The binder covers a mostly helical face of the bacterial small ribosomal subunit protein bS20, where a hydrophobic patch is ringed by positive side chains.

Target: MPIIKSALKKQRVDKRRTSQNLLARGRLKTAVKEARANPGSESLKSLYSAMDRAVKHHLVNKGHAARLKSRVSKISKK

Starting binder, a 94-residue minibinder: SEEEEEEEEEAAEIRRGSRRVRRLRRRVRRLAKEPSPAARARLRRYKRILQAIRFEPLILRVPIPEDSKNGRRIERLVSLIKRSLDIIEDVEEQ

Structure prediction before any mutation:
Amino acid sequence: MPIIKSALKKQRVDKRRTSQNLLARGRLKTAVKEARANPGSESLKSLYSAMDRAVKHHLVNKGHAARLKSRVSKISKK
Amino acid sequence: SEEEEEEEEEAAEIRRGSRRVRRLRRRVRRLAKEPSPAARARLRRYKRILQAIRFEPLILRVPIPEDSKNGRRIERLVSLIKRSLDIIEDVEEQ
Repeated sequence: MPIIKSALKKQRVDKRRTSQNLLARGRLKTAVKEARANPGSESLKSLYSAMDRAVKHHLVNKGHAARLKSRVSKISKK
Repeated sequence: SEEEEEEEEEAAEIRRGSRRVRRLRRRVRRLAKEPSPAARARLRRYKRILQAIRFEPLILRVPIPEDSKNGRRIERLVSLIKRSLDIIEDVEEQ
């Protein structure tokens, strides 16, 4: 019983992690497209949120994400 | 000027990414010619690496004008990553 329960739990966790990574990738792609098409504070906020999620799921390196946020922040000053 | 310094820093970053992707692409192309089980395992690892590094240039392109020198450089880098992934995906379909 415990071994079977453990295996089923691991399978559910793996499926959920994969789904969360796919969602995080899609959100990042969408936020990038919107920020490029419609630069401004709203699209920048969405891009920051998508980048933070991507870091959480190890899709983007944390140090690189911080540097990239600094670079993209300039779109709201124009 | 500050703008010229920023543009050169961007160019250097794109060049570093391009060198890394070109190295990965050469390895991917070599493995794809003779896709043994070992080569397919290595290709899966390279696929994960390419997928992970793809997002940095996609984000970097946001503040860079499309019709600029760096805009063309970043578009070529994004395209190179996509073509490298396409090679791996073609092998996976065999």

The binder's second helix lays Phe55, Ile59 and Val62 on this patch, while glutamates pair with the basic rim. Below, changed residues are the binder's, and their contact partners are the target's. Each round is compared with the template, the best design so far. All structures and outcomes come from prediction, not from an assay.

## Round 1

The predicted grip of p.Gln51Lys/p.Val62Thr on the target loosens. No reliable pose emerges, and the template stays. Gln51 only grazes Arg25, but Val62 nestles among Val32, Ala35, Leu47, Val72 and Ile75, where threonine's hydroxyl may be costly to bury.

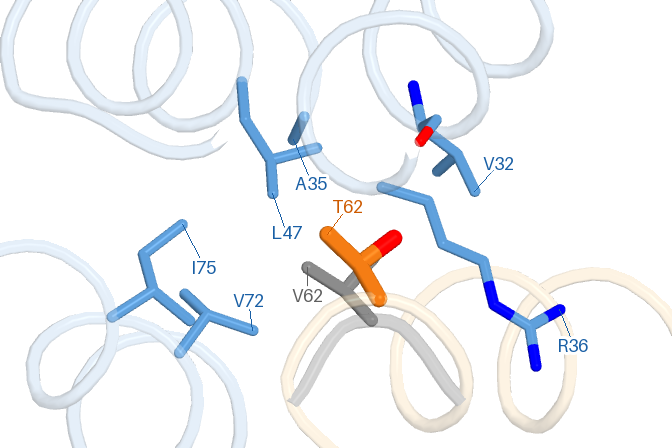
p.Val62Thr overlaid on the template pose near target Val32, Leu47 and Val72, with the old side chain gray, the new orange and the target blue. Here and below, any dashes link polar atoms that lie close in one sampled model; some don't hold up in repeat predictions, and the text doesn't count them.

## Round 2

For p.Ile59Thr/p.Glu75Gln, predicted binding deteriorates. Placement becomes uncertain, and both changes are dropped. Threonine offers Leu28, Met51 and Leu68 less hydrophobic surface than Ile59, and glutamine cannot keep the third helix's salt bridge to Arg36. Either could matter.

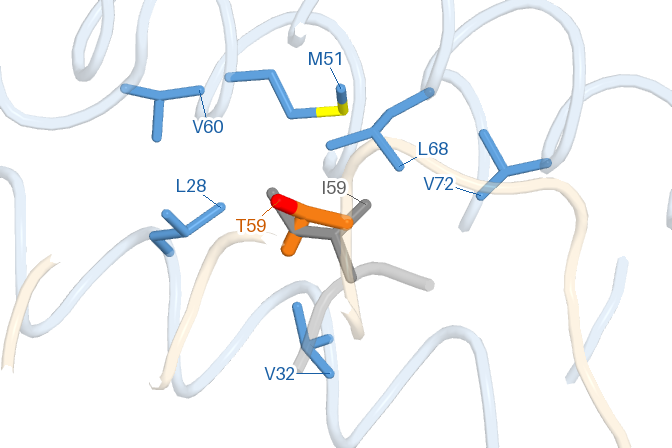
p.Ile59Thr overlaid on the template pose near target Leu28, Met51 and Leu68.

## Round 3

The computed change in binding for p.Ala52Gln/p.Phe55Tyr/p.Arg61Ser is a large increase. Tyr55 keeps phenylalanine's packing on Arg25 and Leu28 and trades Lys29 for Leu59. Position 52 shifts from brushing Leu59 to brushing Asn61. Binder Arg61 sits against the like-charged Arg36, whereas Ser61 makes a backbone hydrogen bond to it.

Elsewhere, binder Ile64 gains a backbone hydrogen bond to Arg36, binder Leu58 meets Val32, and binder Arg54 nears the positive Arg25. Relieved repulsion at Arg36 is a plausible cause, though no change is isolated. All three enter the template.

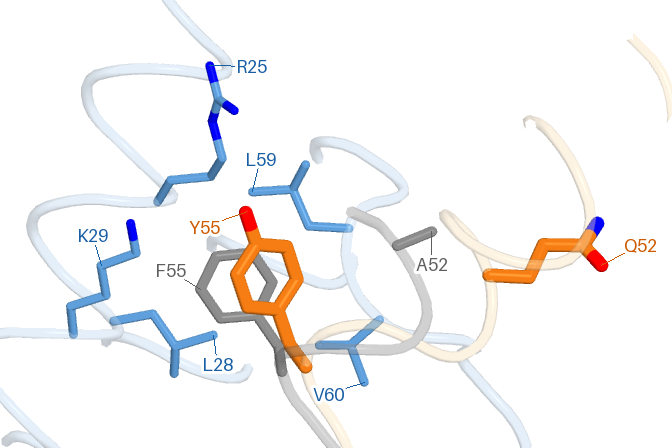
p.Phe55Tyr and p.Ala52Gln with target Arg25, Leu28, Lys29 and Leu59.

## Round 4

Variant p.Glu13Asn/p.Pro63Leu/p.Asp86Ala shows a large predicted loss in affinity. It docks unreliably and is discarded. Asparagine lacks the charge for the first helix's salt bridges to Arg67 and Arg71. Pro63 rests on Lys74 and Asp86 has no stable partner; the three effects cannot be separated.

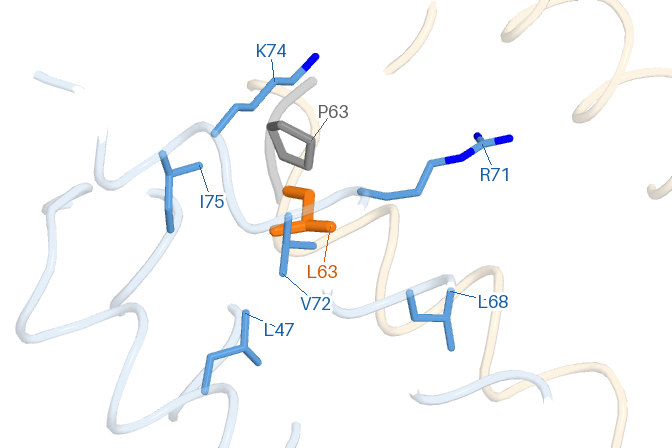
p.Pro63Leu overlaid on the template pose near target Val72 and Lys74.

## Round 5

The modelled grip of p.Leu60Ala/p.Pro63Leu loosens sharply. With no dependable pose, the template stands. Leu60 lies against Leu68 and Arg71, which alanine is probably too short to reach, though replacing the rigid proline beside Lys74 may contribute.

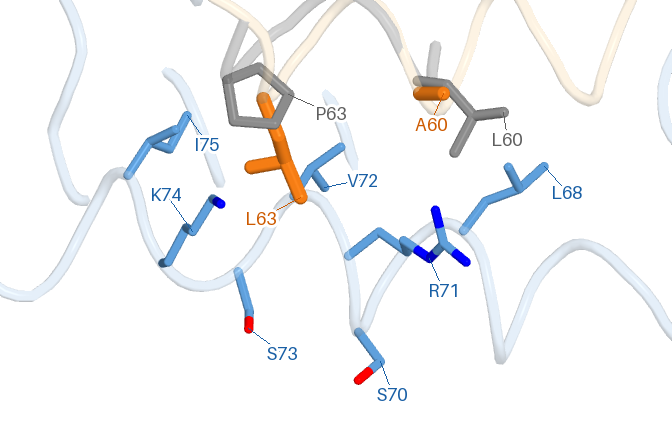
p.Pro63Leu and p.Leu60Ala overlaid on the template pose near target Leu68, Arg71 and Lys74.

## Round 6

For p.Gln52Met/p.Glu56Ile/p.Leu60Met, predicted binding deteriorates greatly. The binder docks differently, and nothing is kept. Glu56 hydrogen-bonds to His64 and lies against Leu68, whereas Ile56 merely skims Arg36. Met60 leaves Leu68 and Arg71 for Arg36, and Met52 has no lasting contact. Losing the hydrogen bond may help unseat the helix.

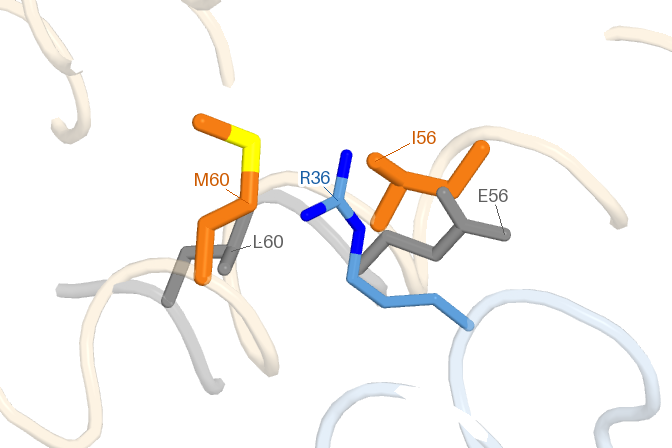
p.Glu56Ile and p.Leu60Met near target Arg36, with the old binder overlaid on the new pose.

## Round 7

With p.Ser36Thr/p.Glu56Gly, computed binding decreases steeply. The pose is unresolved and the pair is dropped. Ser36, in a loop, makes no regular contact. Glycine is the likelier cause, since it removes the side chain that meets His64 and tends to destabilize helices.

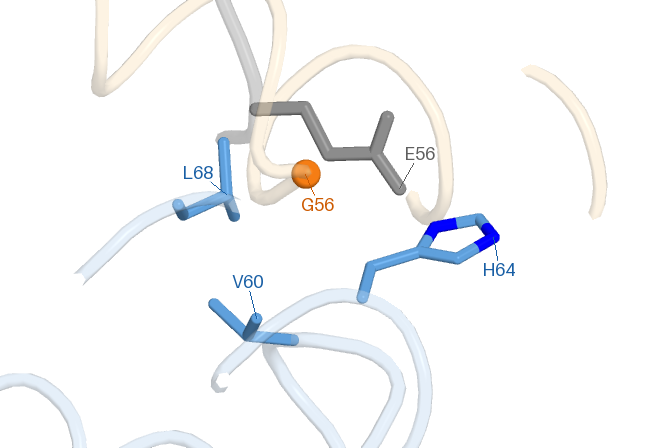
p.Glu56Gly overlaid on the template pose near target His64 and Leu68.

## Round 8

Variant p.Glu56Lys/p.Ile59Leu/p.Glu66Lys gives a large predicted loss in affinity. It has no trustworthy placement and is set aside. Two charge reversals face a basic surface, one replacing the loop glutamate paired with Arg36. Their likely repulsion obscures whether leucine suits the hydrophobic site of Ile59.

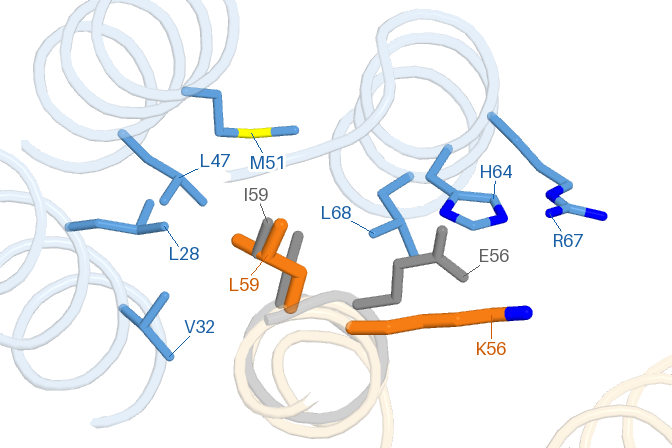
p.Ile59Leu and p.Glu56Lys with target Leu28, Met51, His64 and Leu68.

## Round 9

The expected grip of p.Leu58Gln/p.Ser61Pro/p.Glu66Leu loosens markedly. No firm pose forms, so the template holds. Glutamine puts a polar group where Leu58 covers Lys29 and Val32. Proline may distort the backbone that bonds to Arg36, and Leu66 cannot form a salt bridge.

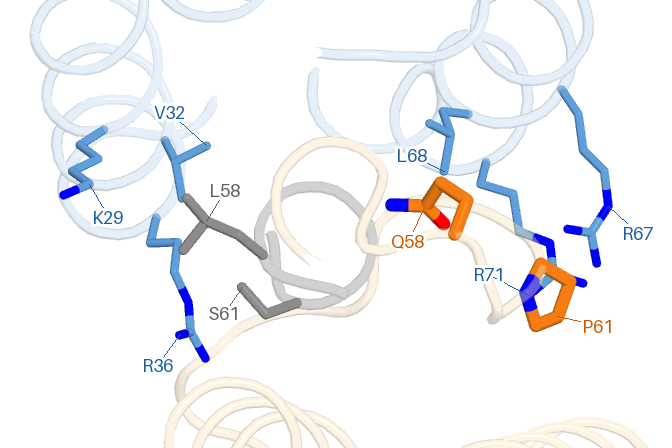
p.Ser61Pro and p.Leu58Gln overlaid on the template pose near target Lys29, Val32 and Arg36.

## Round 10

For p.Glu56Pro/p.Ile59Val/p.Ser61Ala, modelled binding deteriorates badly. Docking is uncertain and none is retained. Proline forfeits the His64 hydrogen bond and may kink the helix, while valine offers Met51 and Leu68 less bulk. Alanine could in principle keep the backbone bond to Arg36.

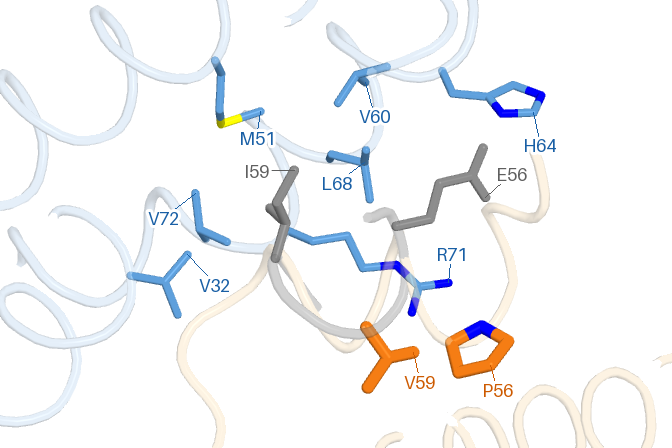
p.Ile59Val and p.Glu56Pro overlaid on the template pose near target Met51, His64 and Leu68.

## Round 11

The predicted change for p.Leu60Ile/p.Glu66Asp is a large decrease in binding. The pose is unreliable and the template remains. Both swaps preserve chemistry, so geometry may be responsible: isoleucine branches nearer the backbone beside Leu68 and Arg71, and aspartate has less reach toward Arg36.

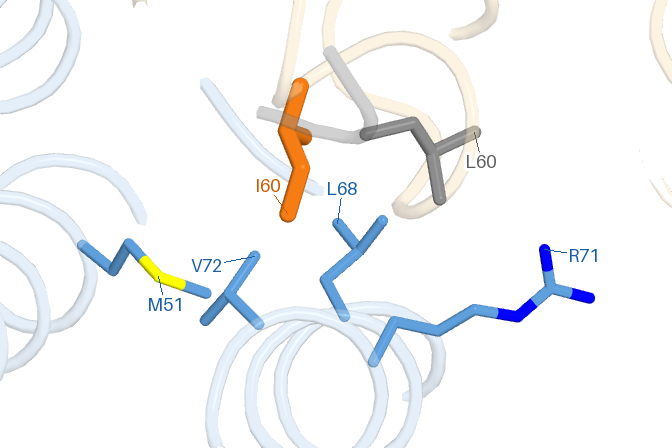
p.Leu60Ile overlaid on the template pose near target Leu68 and Arg71.

## Round 12

Variant p.Glu13Asp/p.Tyr55Ile/p.Ile59Met shows a large computed loss in affinity. It finds no convincing pose and is dropped. The acid facing Arg67 and Arg71 shortens, the ring against Arg25, Leu28 and Leu59 disappears, and a flexible chain replaces Ile59. Any could weaken the fit.

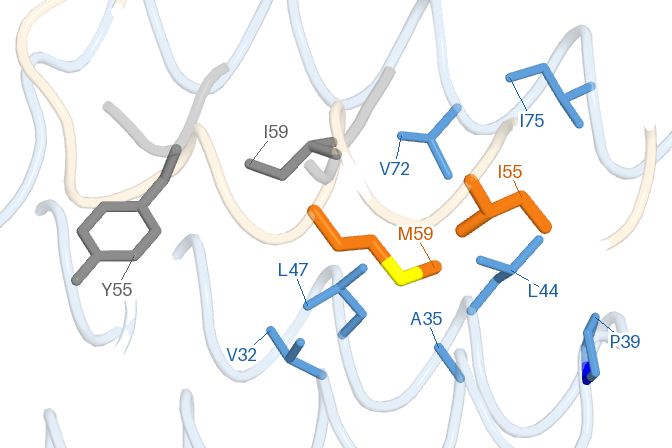
p.Ile59Met and p.Tyr55Ile with target Val32, Leu47, Val72 and Ile75.

## Round 13

The predicted grip of p.Arg48Gln/p.Pro63Leu tightens. Leu63 keeps proline's contact with Lys74 and adds Val72, plausibly extending the hydrophobic packing. Position 48 has no persistent partner before or after, although it sheds a positive charge. Binder Tyr55 gains Val60, while binder Glu13 loses Arg67 and binder Val62 loses Ile75.

Both changes join the template. Since Leu63 is accommodated here, its companion changes become the likelier causes of the losses in rounds 4 and 5.

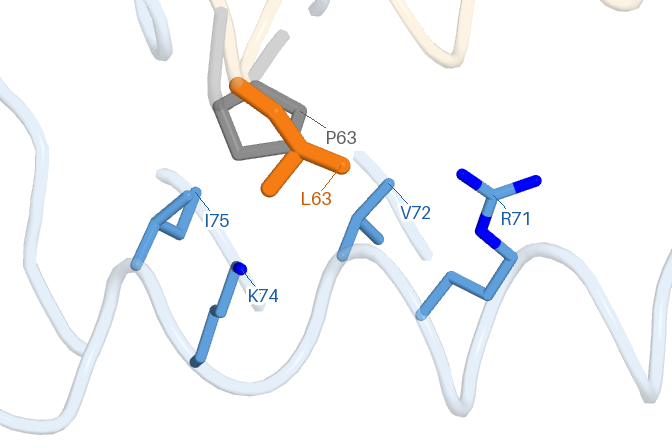
p.Pro63Leu with target Arg71, Val72, Lys74 and Ile75.

## Round 14

For p.Ser36Thr/p.Ile49Leu/p.Gly71Met, predicted binding deteriorates sharply. Placement is doubtful and the template stays. Ser36 and Ile49 have no regular partners, and Gly71, in the third helix, only grazes Arg36. The contacts explain little, though methionine may crowd that spot.

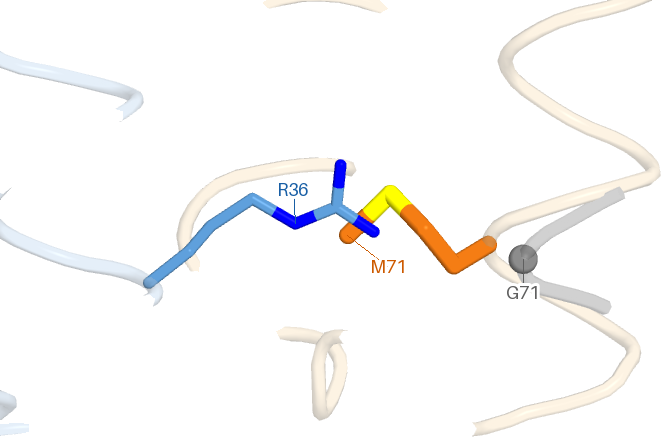
p.Gly71Met overlaid on the template pose near target Arg36.

## Round 15

With p.Leu60Ala/p.Glu75Lys, computed binding decreases greatly. No reliable pose appears, and both are discarded. Alanine again trims the side chain covering Leu68 and Arg71. Glu75 now only brushes Arg36, but lysine there could repel it.

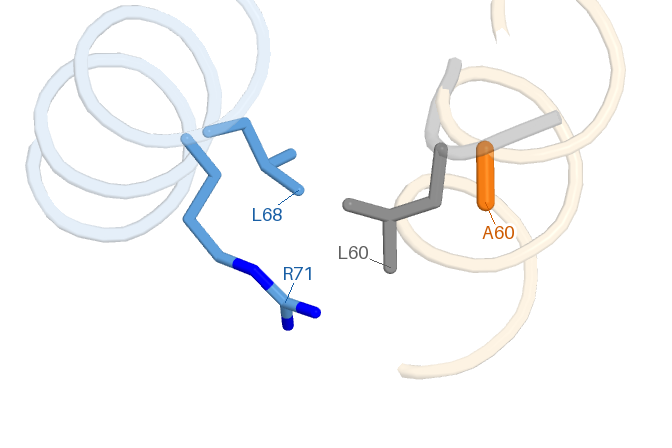
p.Leu60Ala overlaid on the template pose near target Leu68 and Arg71.

## Round 16

Variant p.Glu7Ala/p.Gly71Met brings a large predicted loss in affinity. It docks uncertainly and is not kept. Glu7 has no stable contact, so the methionine near Arg36, shared with round 14, is the stronger suspect, although it is never tested alone.

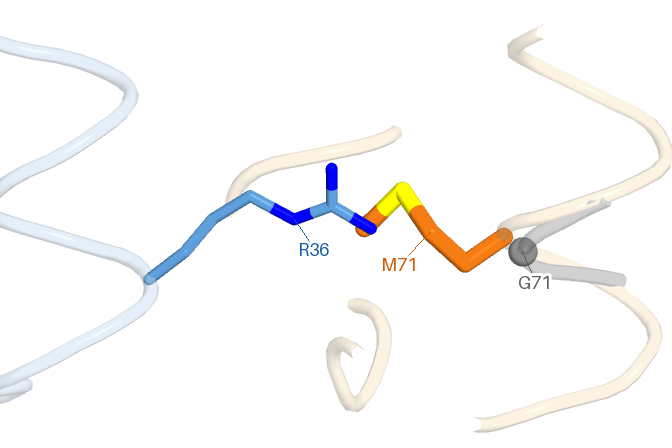
p.Gly71Met overlaid on the template pose beside target Arg36.

## Round 17

The modelled grip of p.Leu58Phe/p.Leu60Met loosens considerably. The pose is unresolved and the template stands. Both residues remain hydrophobic, which suggests that shape matters: a ring may be too bulky against Lys29 and Val32, and methionine may fit Leu68 and Arg71 less snugly.

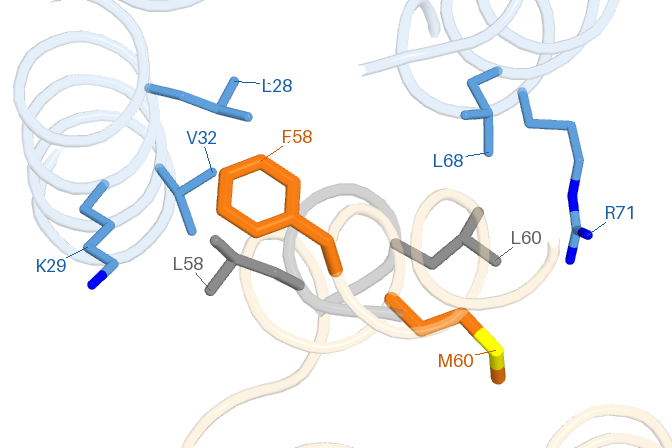
p.Leu58Phe and p.Leu60Met overlaid on the template pose near target Lys29, Val32, Leu68 and Arg71.

## Round 18

For p.Glu56Gln/p.Glu66Asp, expected binding deteriorates steeply. Lacking a dependable pose, the pair is dropped. Glutamine could still hydrogen-bond to His64 but gives up the negative charge. Aspartate, as in round 11, may be too short for Arg36.

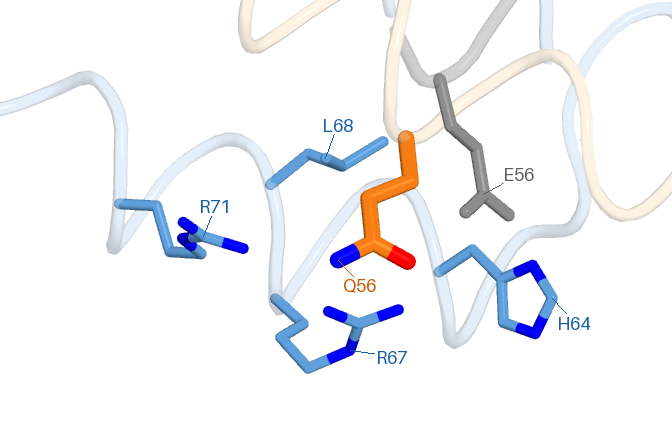
p.Glu56Gln overlaid on the template pose near target His64, Arg67 and Leu68.

## Round 19

The computed change for p.Ala41Arg/p.Leu60Ala/p.Gly71Met is a large decrease in binding. Docking is unreliable and the template is retained. Ala41 has no regular partner. The other changes repeat earlier suspects: less packing on Leu68 and Arg71, and more bulk near Arg36.

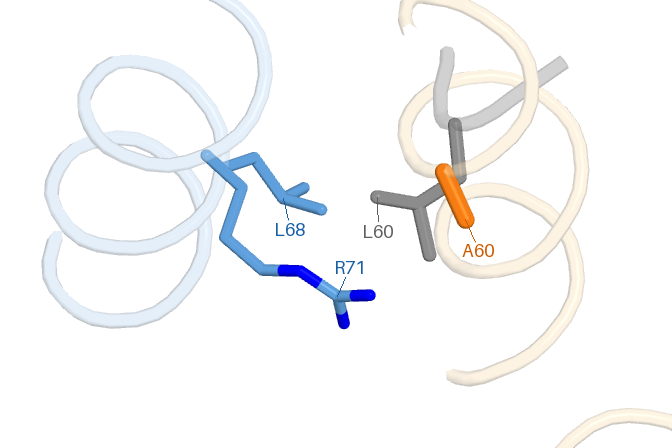
p.Leu60Ala overlaid on the template pose beside target Leu68 and Arg71.

## The final design and its target

The best design comes from round 13 and carries p.Arg48Gln/p.Ala52Gln/p.Phe55Tyr/p.Arg61Ser/p.Pro63Leu. Its interface is confidently modelled, and it is predicted to bind far better than the start.

Final binder: SEEEEEEEEEAAEIRRGSRRVRRLRRRVRRLAKEPSPAARARLRRYKQILQQIRYEPLILSVLIPEDSKNGRRIERLVSLIKRSLDIIEDVEEQ

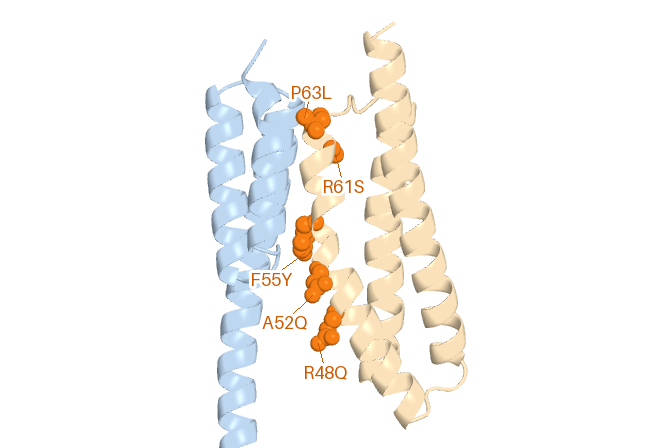
The final complex, with the target pale blue, the binder pale orange and side chains that differ from the start as orange spheres.

The predictions favor a closely fitted hydrophobic face on the binder's second helix. Binder Ile59 and Val62 fill the central patch, flanked by leucines at 58, 60 and 63. Binder Tyr55 covers target Leu28, Leu59 and Val60 and hydrogen-bonds to target Arg25.

Around the rim, they favor glutamates: binder Glu56 for target His64, Glu66 for Arg36, Glu13 for Arg71 and Glu6 for Lys74. Target Arg36 also takes backbone hydrogen bonds from binder Ser61 and Ile64, and appears to prefer a small, neutral residue at binder position 61.

They disfavor positive charge facing target Arg36, polar or smaller residues in the hydrophobic face, proline or glycine at binder position 56, and bulk at binder position 71. Even conservative swaps at binder positions 56, 59, 60 and 66 appear only in weaker predictions, although every round combines changes, so each single-residue preference remains an inference.